# Fitting an antibody to the helices and loops of SCO5314

The surface this antibody covers is part helix and part loop. The helices offer hydrophobic side chains beside charged ones, while the proline-rich loops leave backbone groups open to hydrogen bonding. They belong to SCO5314, an uncharacterized protein from Streptomyces coelicolor.

Target: MHHTLIVARMAPGAAPDIAKVFAESDSGELPHLVGVNRRSLFEFGDGVYLHLIESDEDPAPTIGRLTGHPEFRQVSERLEPYVSAYDPATWRGPKDAMARCFYRWERTPAG

Starting antibody Fv: VH: EVQLVQSGAEVKKPGASVKVSCKASGYKSTNLTIHWVRQAPGQGLEWIGGIDVFLGYTKYRRKFQGRVTMTADTSTSTVYMELSSLRSEDTAVYYCTRRRNLFFFRYPDYWGQGTLVTVSS VL: DVQVTQSPSSLSASVGDRVTITCRSSQSLDDGFGNNLLSWYLHKPGKAPQLLIYGASLRASGVPDRFSGSGSGTDFTLTISSLQPEDFATYYCLQSYDFPFTFGQGTKVEIK

Co-folded model of the target and the binder:
């Protein structure tokens, strides 16, 4: 199970709007094409946006191939009013929003 | 659809300041990024800087730092560019443009009509 | 700073001609996902610039099929497959990979 955590800023009160975008998108082909098993969206503090993607494999290569896909583009366009770079000085693309995992522990079932 | 309307032409003396406005319409939120680009007579397009209205973040090309200030009034959806210590070389058409902030891409798409600023003695 | 250089600086062409304009960047514009942060604009005197291509190869809404973009990394091309009367203008590439954003010097396309 691979975990991808996207960190950004979100507009005040935008949580229902952002949730609607993903609810509609997640009913389509995109979760299957990317290999998403679970998507969780969190708001923290004064507008910090946290987006957790759980997948069997690293989704980044597949996401990169989908930049021209109409459904993916539509999600980007619909999110634009609500979601912005966490650090606009360094943002060039999705890689700059992805948190570095520096520790992981999993309970072993056989325990 | 976003529309950008700029303030009218200005004639200034060297050493003065100019403040050009850019009013955005057709936009649903304060999450707006406006950049400024100019074209001097006989020259190409030159990026000046930009403002991210939501975050208040500004970035300026080095040659303009200390002379340019970009601000926003979110209540009127208007962005301002002020250029001080004007020189004859600052004579140009000044454009505001909306920069897209898509997941993979950033690029100017909609442009204001331009504002001619003439600096002469 | 990232610099972009266009070639040619100007060209003369007839209606119906195929036109090719190149843009070379001083460093790769690839964002690490195969996305290239380069765009192309058309500019006529007295008018605002008009977006043609973004992401090196993606046509903006309402832009005719005769305009296409290609390239990656440091080398990019705008092609007009069959030049029309309204296409006589100056064309600019723009890199938006890193601040400051920088335009090419422009390519003026004139009627022959």
């Amino acid at each position: 199970m691979h975990h991808t955590l996207i960190v950004a800023r979100m507009a005040p009160g935008a949580a229902p709007d952002i949730a609607k975008v993903f609810a509609e998108s997640d009913s389509g082909e995109l979760p299957h094409l990317v290999g998403v098993n679970r998507r969780s969206l969190f708001e923290f503090g004064d507008g910090v946006y946290l987006h957790l993607i759980e997948s069997d494999e690293d989704p980044a290569p597949t996401i990169g191939r989908l930049t021209g896909h109409p459904e993916f583009r539509q999600v980007s366009e619909r999110l634009e009013p609500y979601v912005s770079a966490y650090d606009p000085a360094t943002w060039r693309g999705p890689k700059d929003a992805m948190a570095r995992c520096f520790y992981r522990w999993e309970r072993t079932p056989a325990g | 659809e976003v529309q950008l309307v700029q303030s009218g032409a200005e004639v200034k003396k060297p050493g003065a300041s100019v403040k050009v406005s850019c009013k955005a319409s057709g936009y649903k939120s304060t999450n707006l990024t406006i950049h400024w680009v100019r074209q001097a007579p006989g020259q190409g397009l030159e990026w000046i800087g930009g403002i991210d209205v939501f975050l208040g973040y500004t970035k300026y090309r080095r040659k303009f730092q200390g002379r340019v200030t970009m601000t926003a009034d979110t209540s009127t959806s208007t962005v301002y560019m002020e250029l001080s210590s004007l020189r004859s070389e600052d004579t140009a058409v000044y454009y505001c443009t909306r920069r897209r902030n898509l997941f993979f891409f950033r690029y100017p798409d909609y442009w204001g009509q331009g504002t001619l600023v003439t600096v002469s003695s | 700073d990232v610099q972009v250089t266009q070639s040619p600086s100007s060209l003369s062409a007839s209606v119906g001609d195929r036109v090719t304009i190149t843009c070379r960047s001083s460093q790769s514009l690839d964002d690490g996902f195969g996305n290239n942060l380069l765009s192309w604009y058309l500019h006529k005197p007295g008018k605002a610039p008009q977006l043609l291509i973004y992401g090196a190869s993606l046509r903006a809404s309402g832009v005719p099929d005769r305009f296409s973009g290609s390239g990656s990394g440091t080398d990019f091309t705008l092609t007009i497959s069959s030049l029309q009367p309204e296409d006589f203008a100056t064309y600019y590439c723009l890199q938006s990979y890193d601040f400051p954003f920088t335009f090419g010097q422009g390519t003026k396309v004139e009627i022959k």

All structures here are computed, so every effect on binding is a prediction, not a measurement. Antibody residues carry H: or L: for the heavy or light chain, numbered sequentially along each, and target residues have no prefix.

## Trial 1

Problem: Is H:p.Phe104Ala/L:p.Leu37Gln predicted to strengthen binding?

Solution: Yes, predicted binding strengthens. In CDR-H3, H:Ala104 gives up the ring's contacts with Ile63 and Phe72 but still touches Thr67 and Pro94. In CDR-L1, L:Gln37 replaces packing against Arg92 with a hydrogen bond to its backbone, and elsewhere H:Arg106 gains one to the Pro88 backbone. These bonds may outweigh the lost packing, though neither edit is tested alone. Both carry forward.

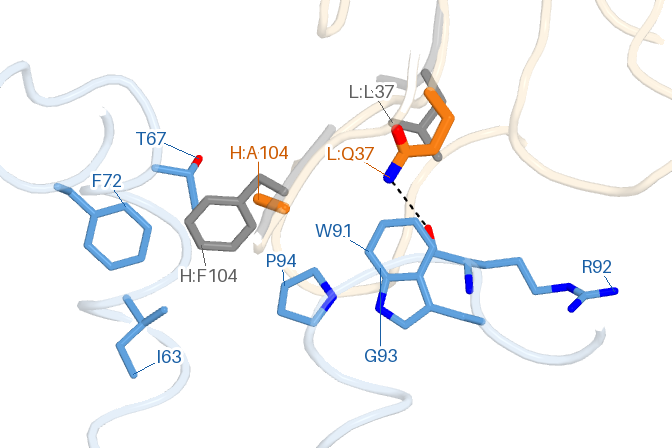
H:p.Phe104Ala/L:p.Leu37Gln near Thr67, Arg92 and Pro94, with old side chains gray, new ones orange and target residues blue. These views use one predicted model apiece and draw its polar contacts as dashes; the text follows the consensus of the predictions, so the two can differ.

## Trial 2

Problem: Where does H:p.Asn101Lys/H:p.Phe103Ala stand against the best design so far?

Solution: Behind it in predicted binding. H:Lys101 rests on Trp91 but loses the backbone hydrogen bond that asparagine makes to Glu80. H:Ala103 keeps Phe72 but is too short for Ile6 and Pro94, probably leaving a hydrophobic patch underfilled. Neither CDR-H3 edit is kept.

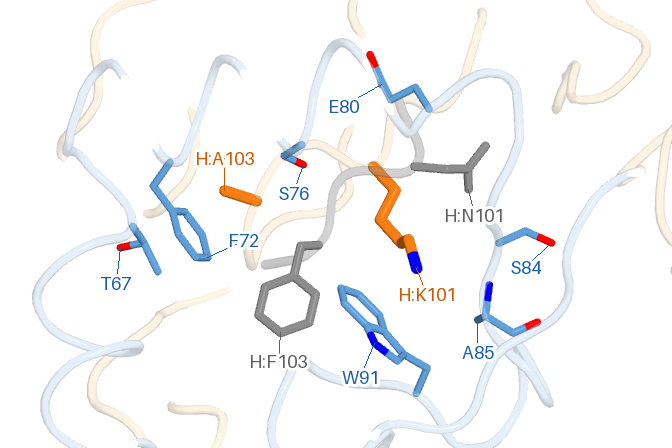
H:p.Asn101Lys/H:p.Phe103Ala with Phe72, Glu80 and Trp91.

## Trial 3

Problem: Does H:p.Phe103Ile/L:p.Gln37Arg tighten or loosen the modelled complex?

Solution: It loosens the modelled complex and is dropped. H:Ile103 touches Phe72 and Ser76 but misses Ile6 and Pro94, suggesting that hydrophobicity cannot replace a ring's reach. L:Arg37 preserves the Arg92 backbone bond and adds contact with Trp91, though it brings positive charge near a target arginine.

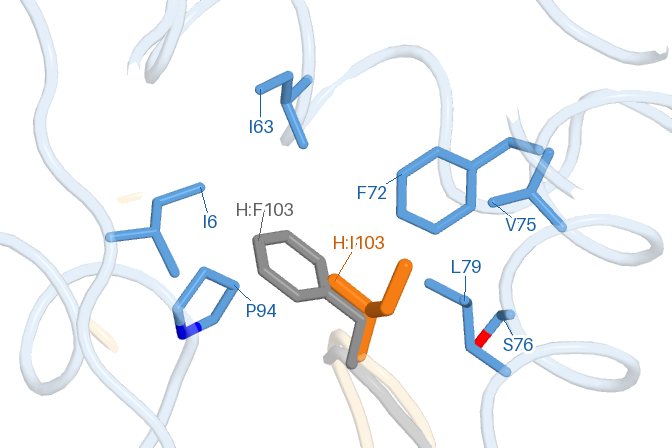
H:p.Phe103Ile among Ile6, Phe72, Ser76 and Pro94.

## Trial 4

Problem: How does H:p.Asn101Gln/H:p.Arg106Ile/L:p.Phe33Ile bind compared with the best design so far?

Solution: Far more weakly, by prediction. H:Gln101 trades the Glu80 bond for contact with Trp91. H:Ile106 still lies against Trp91 but cannot supply arginine's hydrogen bonds to the Pro88 and Trp91 backbone. In CDR-L1, the smaller L:Ile33 holds Pro94 and Lys95 while losing Ala60 and Met98. Any of these losses could matter, and none of the edits stays.

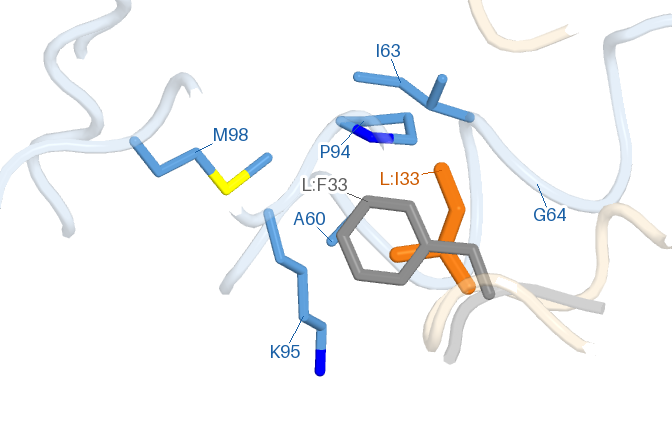
L:p.Phe33Ile beside Ala60, Pro94, Lys95 and Met98.

## Trial 5

Problem: Does H:p.Tyr57Trp/H:p.Asn101Lys strengthen predicted binding?

Solution: No, predicted binding stays about the same, and the pair is not adopted. In CDR-H2, H:Trp57 covers Pro88 and Ala89 just as tyrosine does. H:Lys101 reaches Ala85 and Trp91 and this time retains the backbone bond to Glu80, which may be why it is tolerated here.

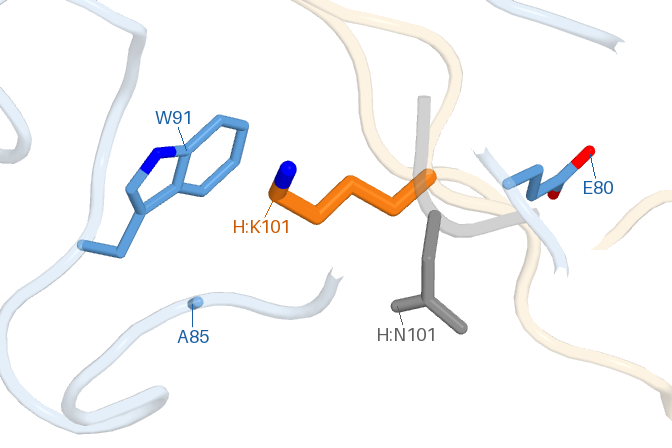
H:p.Asn101Lys with Glu80, Ala85 and Trp91.

## Trial 6

Problem: Where does H:p.Asn101Lys/L:p.Asn35His place relative to the best design so far?

Solution: Behind it in computed binding, so it is set aside. In CDR-L1, L:His35 maintains asparagine's hydrogen bond to Thr67. H:Lys101 again meets Ala85 and Trp91, but the Glu80 bond disappears and H:Phe103 leaves Ile6. The seating of CDR-H3 may matter more than the lysine itself.

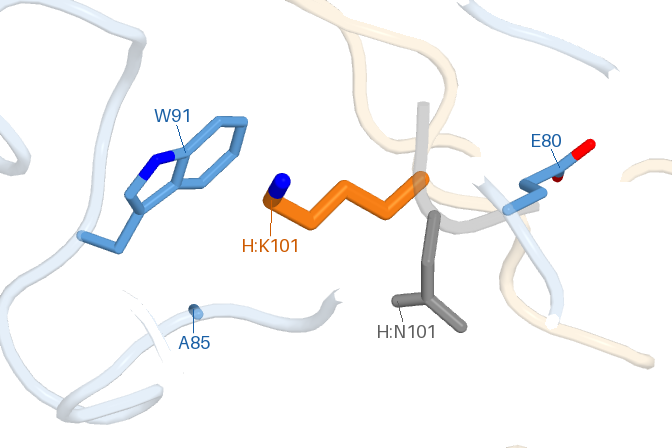
H:p.Asn101Lys near Glu80, Ala85 and Trp91.

## Trial 7

Problem: In the model, does H:p.Arg100His/L:p.Phe33Arg tighten or loosen the complex?

Solution: It loosens the predicted complex greatly and is discarded. The structure is too uncertain to show what the new side chains touch. Beforehand, H:Arg100 forms a salt bridge with Glu80, and L:Phe33 lies against Ala60, Pro94, Lys95 and Met98. Mostly neutral histidine and charged arginine plausibly suit those respective roles poorly.

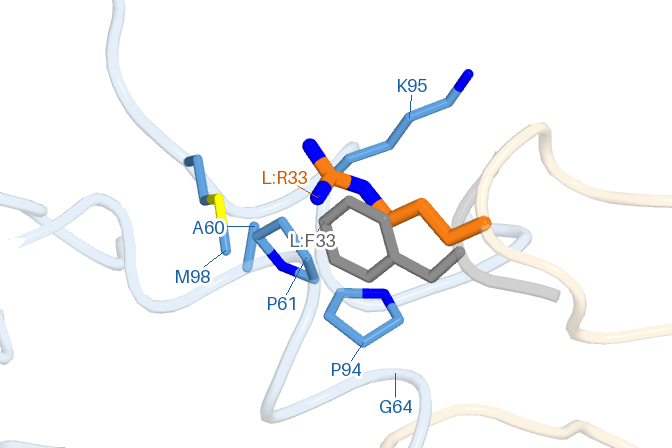
L:p.Phe33Arg with Ala60, Pro94, Lys95 and Met98.

## Trial 8

Problem: How does binding by H:p.Asn31Leu/H:p.Phe54Leu/L:p.Asp98Ser compare with the best design so far?

Solution: It is predicted to be much weaker. In CDR-H1, H:Leu31 swaps hydrogen bonds to the Glu80 backbone and Ser84 for wider nonpolar contact. In CDR-H2, H:Leu54 keeps Pro12 but loses Met10 and Ala11. In CDR-L3, uncharged L:Ser98 forfeits the salt bridge to Arg92. The costs cannot be separated, and all three edits are dropped.

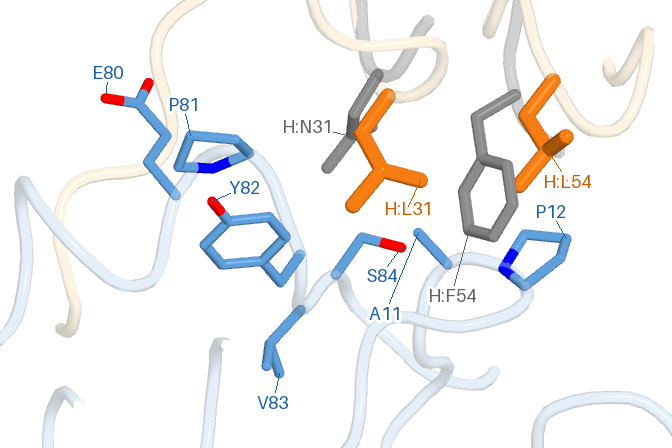
H:p.Asn31Leu/H:p.Phe54Leu near Ala11, Pro12, Glu80 and Ser84.

## Trial 9

Problem: Is H:p.Phe54Ile/L:p.Tyr54Gln expected to strengthen binding?

Solution: No, predicted binding gets far weaker. Like leucine, H:Ile54 holds only Pro12, suggesting that a flat ring fits better along Met10 and Ala11. The framework residue L:Tyr54 only grazes Arg73, and glutamine finds no lasting partner. H:Phe103 also loses Ile6 and its backbone bond to Ser76. Neither edit stays.

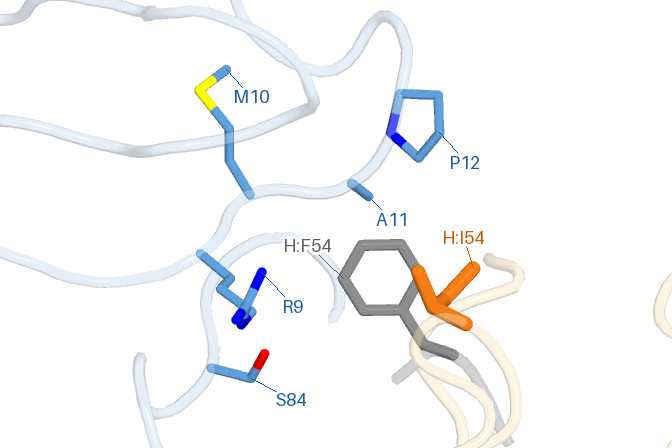
H:p.Phe54Ile beside Met10, Ala11 and Pro12.

## Trial 10

Problem: Where does H:p.Asn31Leu/H:p.Ala104Thr/L:p.Gln37Ala stand against the best design so far?

Solution: Far behind in predicted binding. H:Leu31 again trades hydrogen bonds for packing, the branched H:Thr104 keeps Thr67 but loses Pro94, and L:Ala37 has no amide to bond with the Arg92 backbone. H:Phe54 also slips off Met10 and Ala11. The damage seems widely spread, and the set is rejected.

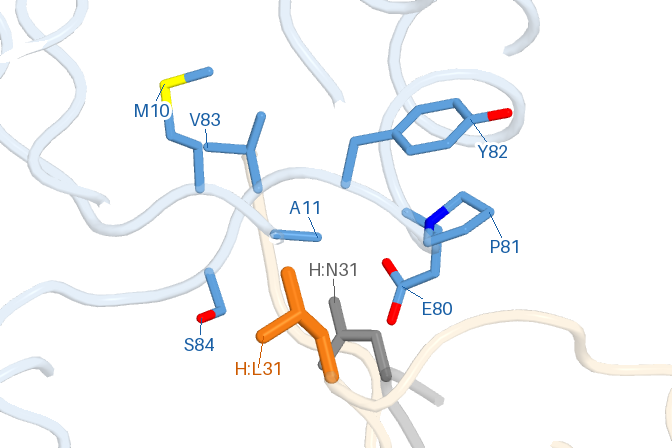
H:p.Asn31Leu with Ala11 and Glu80 through Ser84.

## Trial 11

Problem: Does H:p.Arg99Glu/H:p.Phe103Ile tighten or loosen the computed complex?

Solution: It loosens the computed complex and goes no further. H:Glu99, like the arginine it replaces, only brushes Glu80, though the two acids may repel. H:Ile103 touches Phe72, Ser76 and Leu79 but again misses Ile6 and Pro94, and now lacks the backbone bond to Ser76 too.

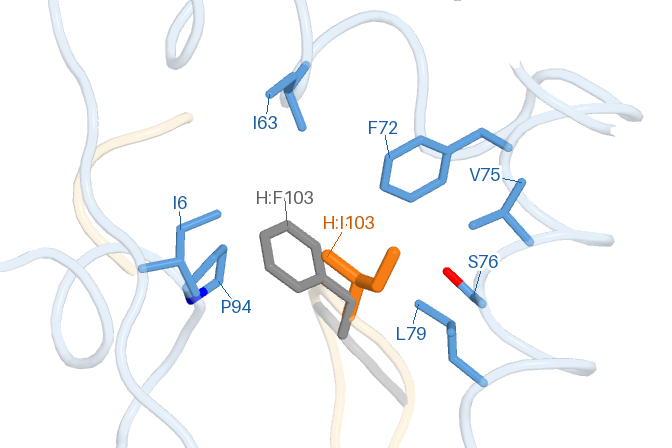
H:p.Phe103Ile among Ile6, Phe72, Ser76 and Leu79.

## Trial 12

Problem: How does H:p.Asn31Trp/H:p.Phe54Tyr bind relative to the best design so far?

Solution: More weakly in the prediction, so it is not kept. H:Trp31 spreads over Arg9 to Ala11 and Pro81 to Ser84, while H:Tyr54 retains only a faint touch on Pro12. The bulky tryptophan may crowd its neighbour off Met10 and Ala11, so tyrosine cannot be judged alone.

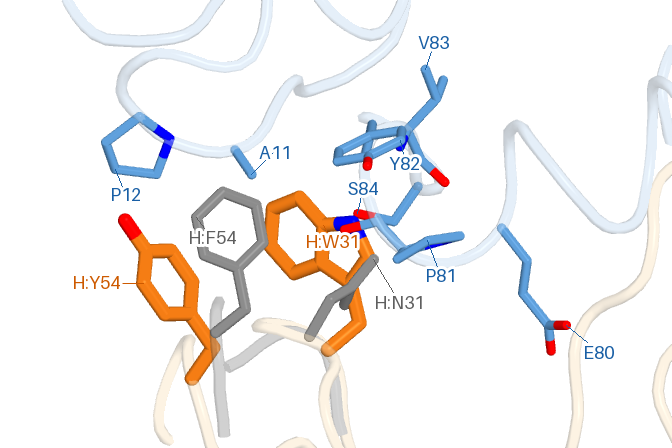
H:p.Asn31Trp/H:p.Phe54Tyr near Ala11, Pro12 and Pro81.

## Trial 13

Problem: Does H:p.Asn31Ile/H:p.Tyr57Phe/L:p.Phe33Leu strengthen predicted binding?

Solution: Yes, predicted binding strengthens slightly, and all three edits carry forward. H:Ile31 gives up its hydrogen bonds and nestles against Ala11 and Pro81 to Ser84. H:Phe57 covers Pro88 and Ala89 without a hydroxyl, and L:Leu33 keeps Ala60, Pro94 and Lys95, losing only Met98. Added packing may explain the gain, but no edit is isolated.

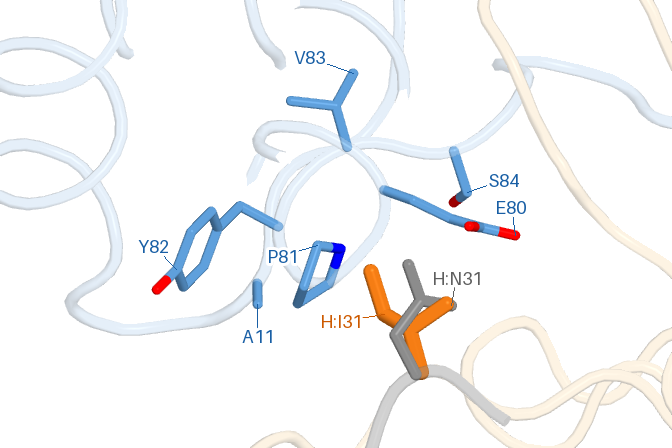
H:p.Asn31Ile with Ala11 and Glu80 through Ser84.

## Trial 14

Problem: Where does H:p.Phe57Tyr/L:p.Tyr97Ile place against the best design so far?

Solution: Far behind in modelled binding, and it is dropped. Local contacts do not explain this: H:Tyr57 keeps Pro88 and Ala89, while L:Ile97 in CDR-L3 still touches Arg92 and adds a backbone bond to it. Losses elsewhere may contribute, since H:Asn101 and H:Leu102 both let go of Glu80.

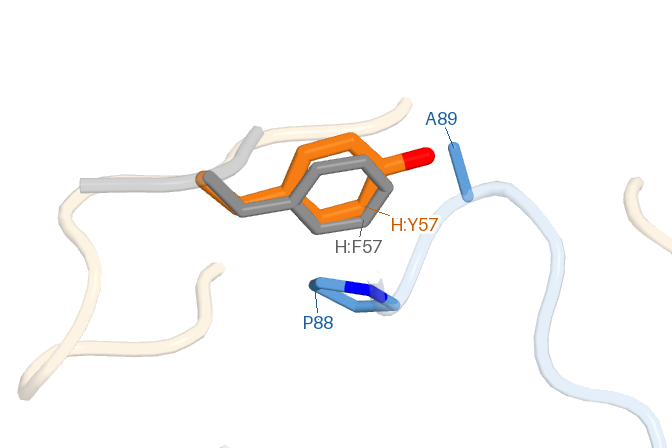
H:p.Phe57Tyr beside Pro88 and Ala89.

## Trial 15

Problem: In the model, does H:p.Leu102Arg/L:p.Gln37Val tighten or loosen the complex?

Solution: It loosens the modelled complex sharply. H:Leu102 in CDR-H3 lies against Glu77 and Glu80. Arginine forms a salt bridge with Glu77 instead, but sits near Arg73, where repulsion may cancel the benefit. Nonpolar L:Val37 loses the Arg92 backbone bond. Both edits are discarded.

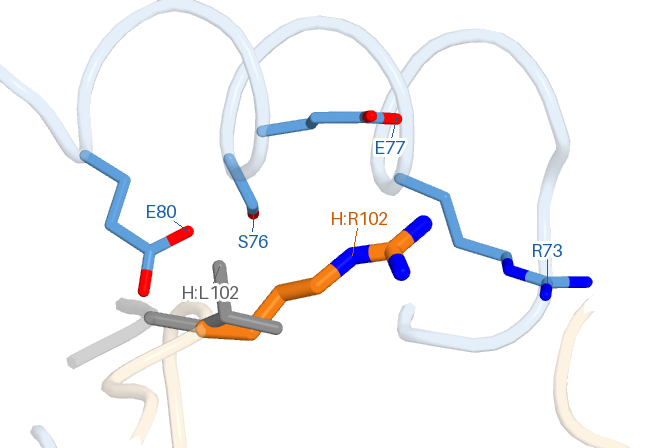
H:p.Leu102Arg among Arg73, Glu77 and Glu80.

## Trial 16

Problem: How does H:p.Ile31Leu/L:p.Gln37Pro/L:p.Tyr97Leu bind compared with the best design so far?

Solution: Slightly more weakly, by prediction, so it is passed over. H:Leu31 keeps Pro81 to Val83 but loses Ala11 and Ser84, hinting that branching matters. L:Pro37 loses the Arg92 bond, while L:Leu97 still leans on that residue. The contacts leave it unclear why the penalty is so mild.

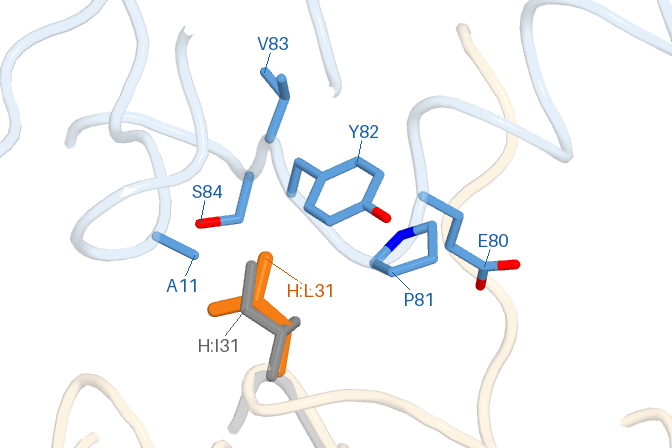
H:p.Ile31Leu near Ala11, Pro81, Val83 and Ser84.

## Trial 17

Problem: Is H:p.Phe57Tyr/L:p.Asn35Leu predicted to strengthen binding?

Solution: No, predicted binding gets much weaker. L:Leu35 touches Gly64 and Pro94 but cannot replace asparagine's hydrogen bond to Thr67. H:Tyr57 keeps the same partners and is present in earlier leading designs, so the lost bond is the likelier, though unproven, cause. Neither edit is retained.

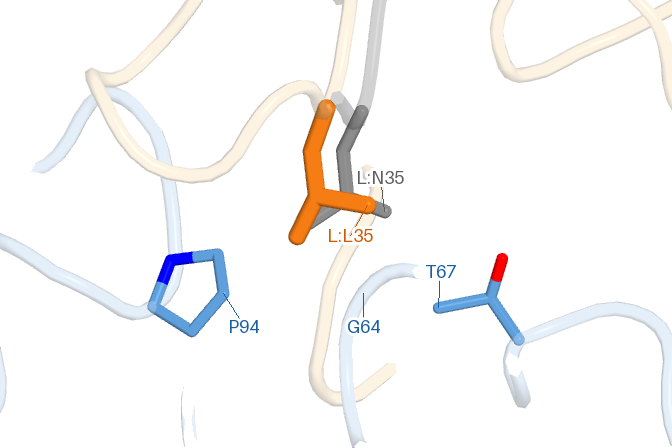
L:p.Asn35Leu with Gly64, Thr67 and Pro94.

## Trial 18

Problem: Where does H:p.Leu55Val/H:p.Thr58Ile stand relative to the best design so far?

Solution: Slightly ahead in predicted binding, and both CDR-H2 edits carry forward. The smaller H:Val55 still meets Arg9 and Pro88, and neither H:Thr58 nor H:Ile58 steadily touches the target. The benefit may be indirect, as H:Phe54 gains Arg9, H:Asn101 gains Ser84 and L:Gln37 gains Trp91.

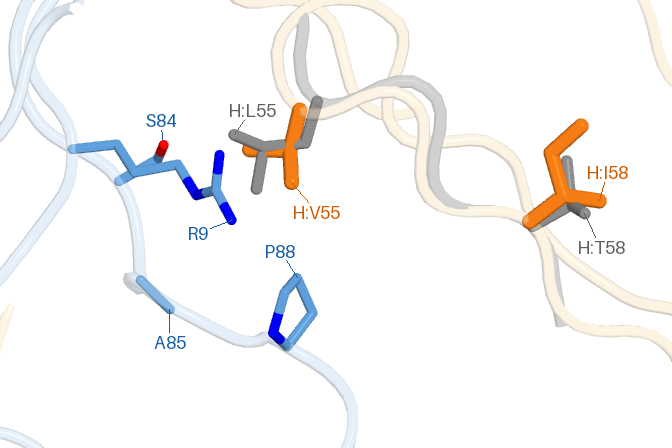
H:p.Leu55Val/H:p.Thr58Ile with Arg9, Ser84 and Pro88.

## Trial 19

Problem: Does H:p.Ile31Asn/H:p.Ala104Phe tighten or loosen the modelled complex?

Solution: Neither: modelled binding is about unchanged, and these reversions are not adopted. H:Asn31 recovers its bonds to Glu80 and Ser84 but loses Tyr82 and Val83. H:Phe104 adds Ile63, Leu66 and Phe72. Either both positions accept both residues, or opposing effects cancel.

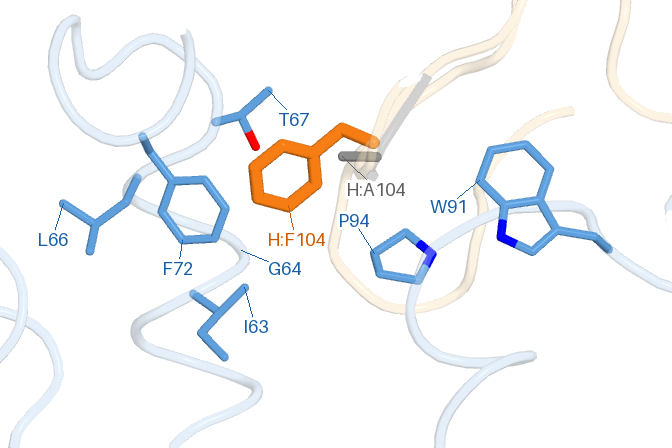
H:p.Ala104Phe among Ile63, Leu66, Thr67 and Phe72.

## What this target wants

The best design overall comes from trial 18 and is predicted to bind far better than the start. It carries H:p.Asn31Ile/H:p.Leu55Val/H:p.Tyr57Phe/H:p.Thr58Ile/H:p.Phe104Ala and L:p.Phe33Leu/L:p.Leu37Gln.

Final design: VH: EVQLVQSGAEVKKPGASVKVSCKASGYKSTILTIHWVRQAPGQGLEWIGGIDVFVGFIKYRRKFQGRVTMTADTSTSTVYMELSSLRSEDTAVYYCTRRRNLFAFRYPDYWGQGTLVTVSS VL: DVQVTQSPSSLSASVGDRVTITCRSSQSLDDGLGNNQLSWYLHKPGKAPQLLIYGASLRASGVPDRFSGSGSGTDFTLTISSLQPEDFATYYCLQSYDFPFTFGQGTKVEIK

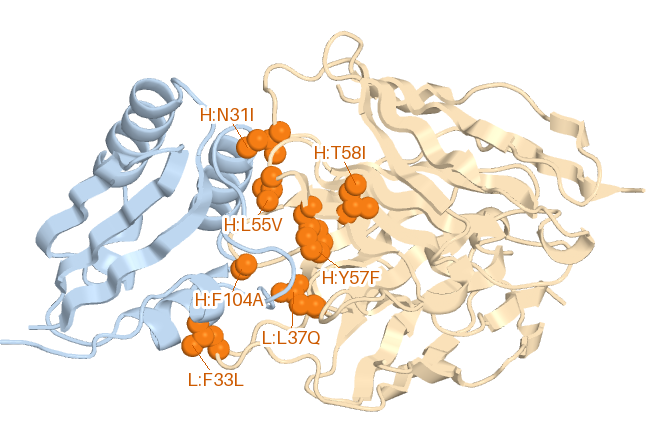
The final complex, with the target pale blue, the binder pale orange and side chains that differ from the start as orange spheres.

Because the edits come in groups, each preference is an inference. On the helices, the predictions favor a CDR-H3 that holds Glu80 through the charge of H:Arg100, the backbone of H:Asn101 and the nonpolar H:Leu102, while the ring of H:Phe103 spans Ile6, Phe72 and Pro94.

On the loops, they favor phenylalanine at H:54 along Met10 and Ala11, an aromatic at H:57 over Pro88, and a hydrophobic residue at L:33 beside Lys95. They also favor polar partners: H:Arg106 and L:Gln37 for the backbone from Pro88 to Arg92, L:Asp98 for the charge of Arg92, and L:Asn35 for helical Thr67. There appears to be some latitude at H:31 (isoleucine or asparagine), H:55 (valine or leucine) and H:104 (alanine or phenylalanine).

The predictions disfavor designs that remove the rings at H:54 or H:103, put arginine at H:102 or L:33, or replace those polar partners with nonpolar side chains.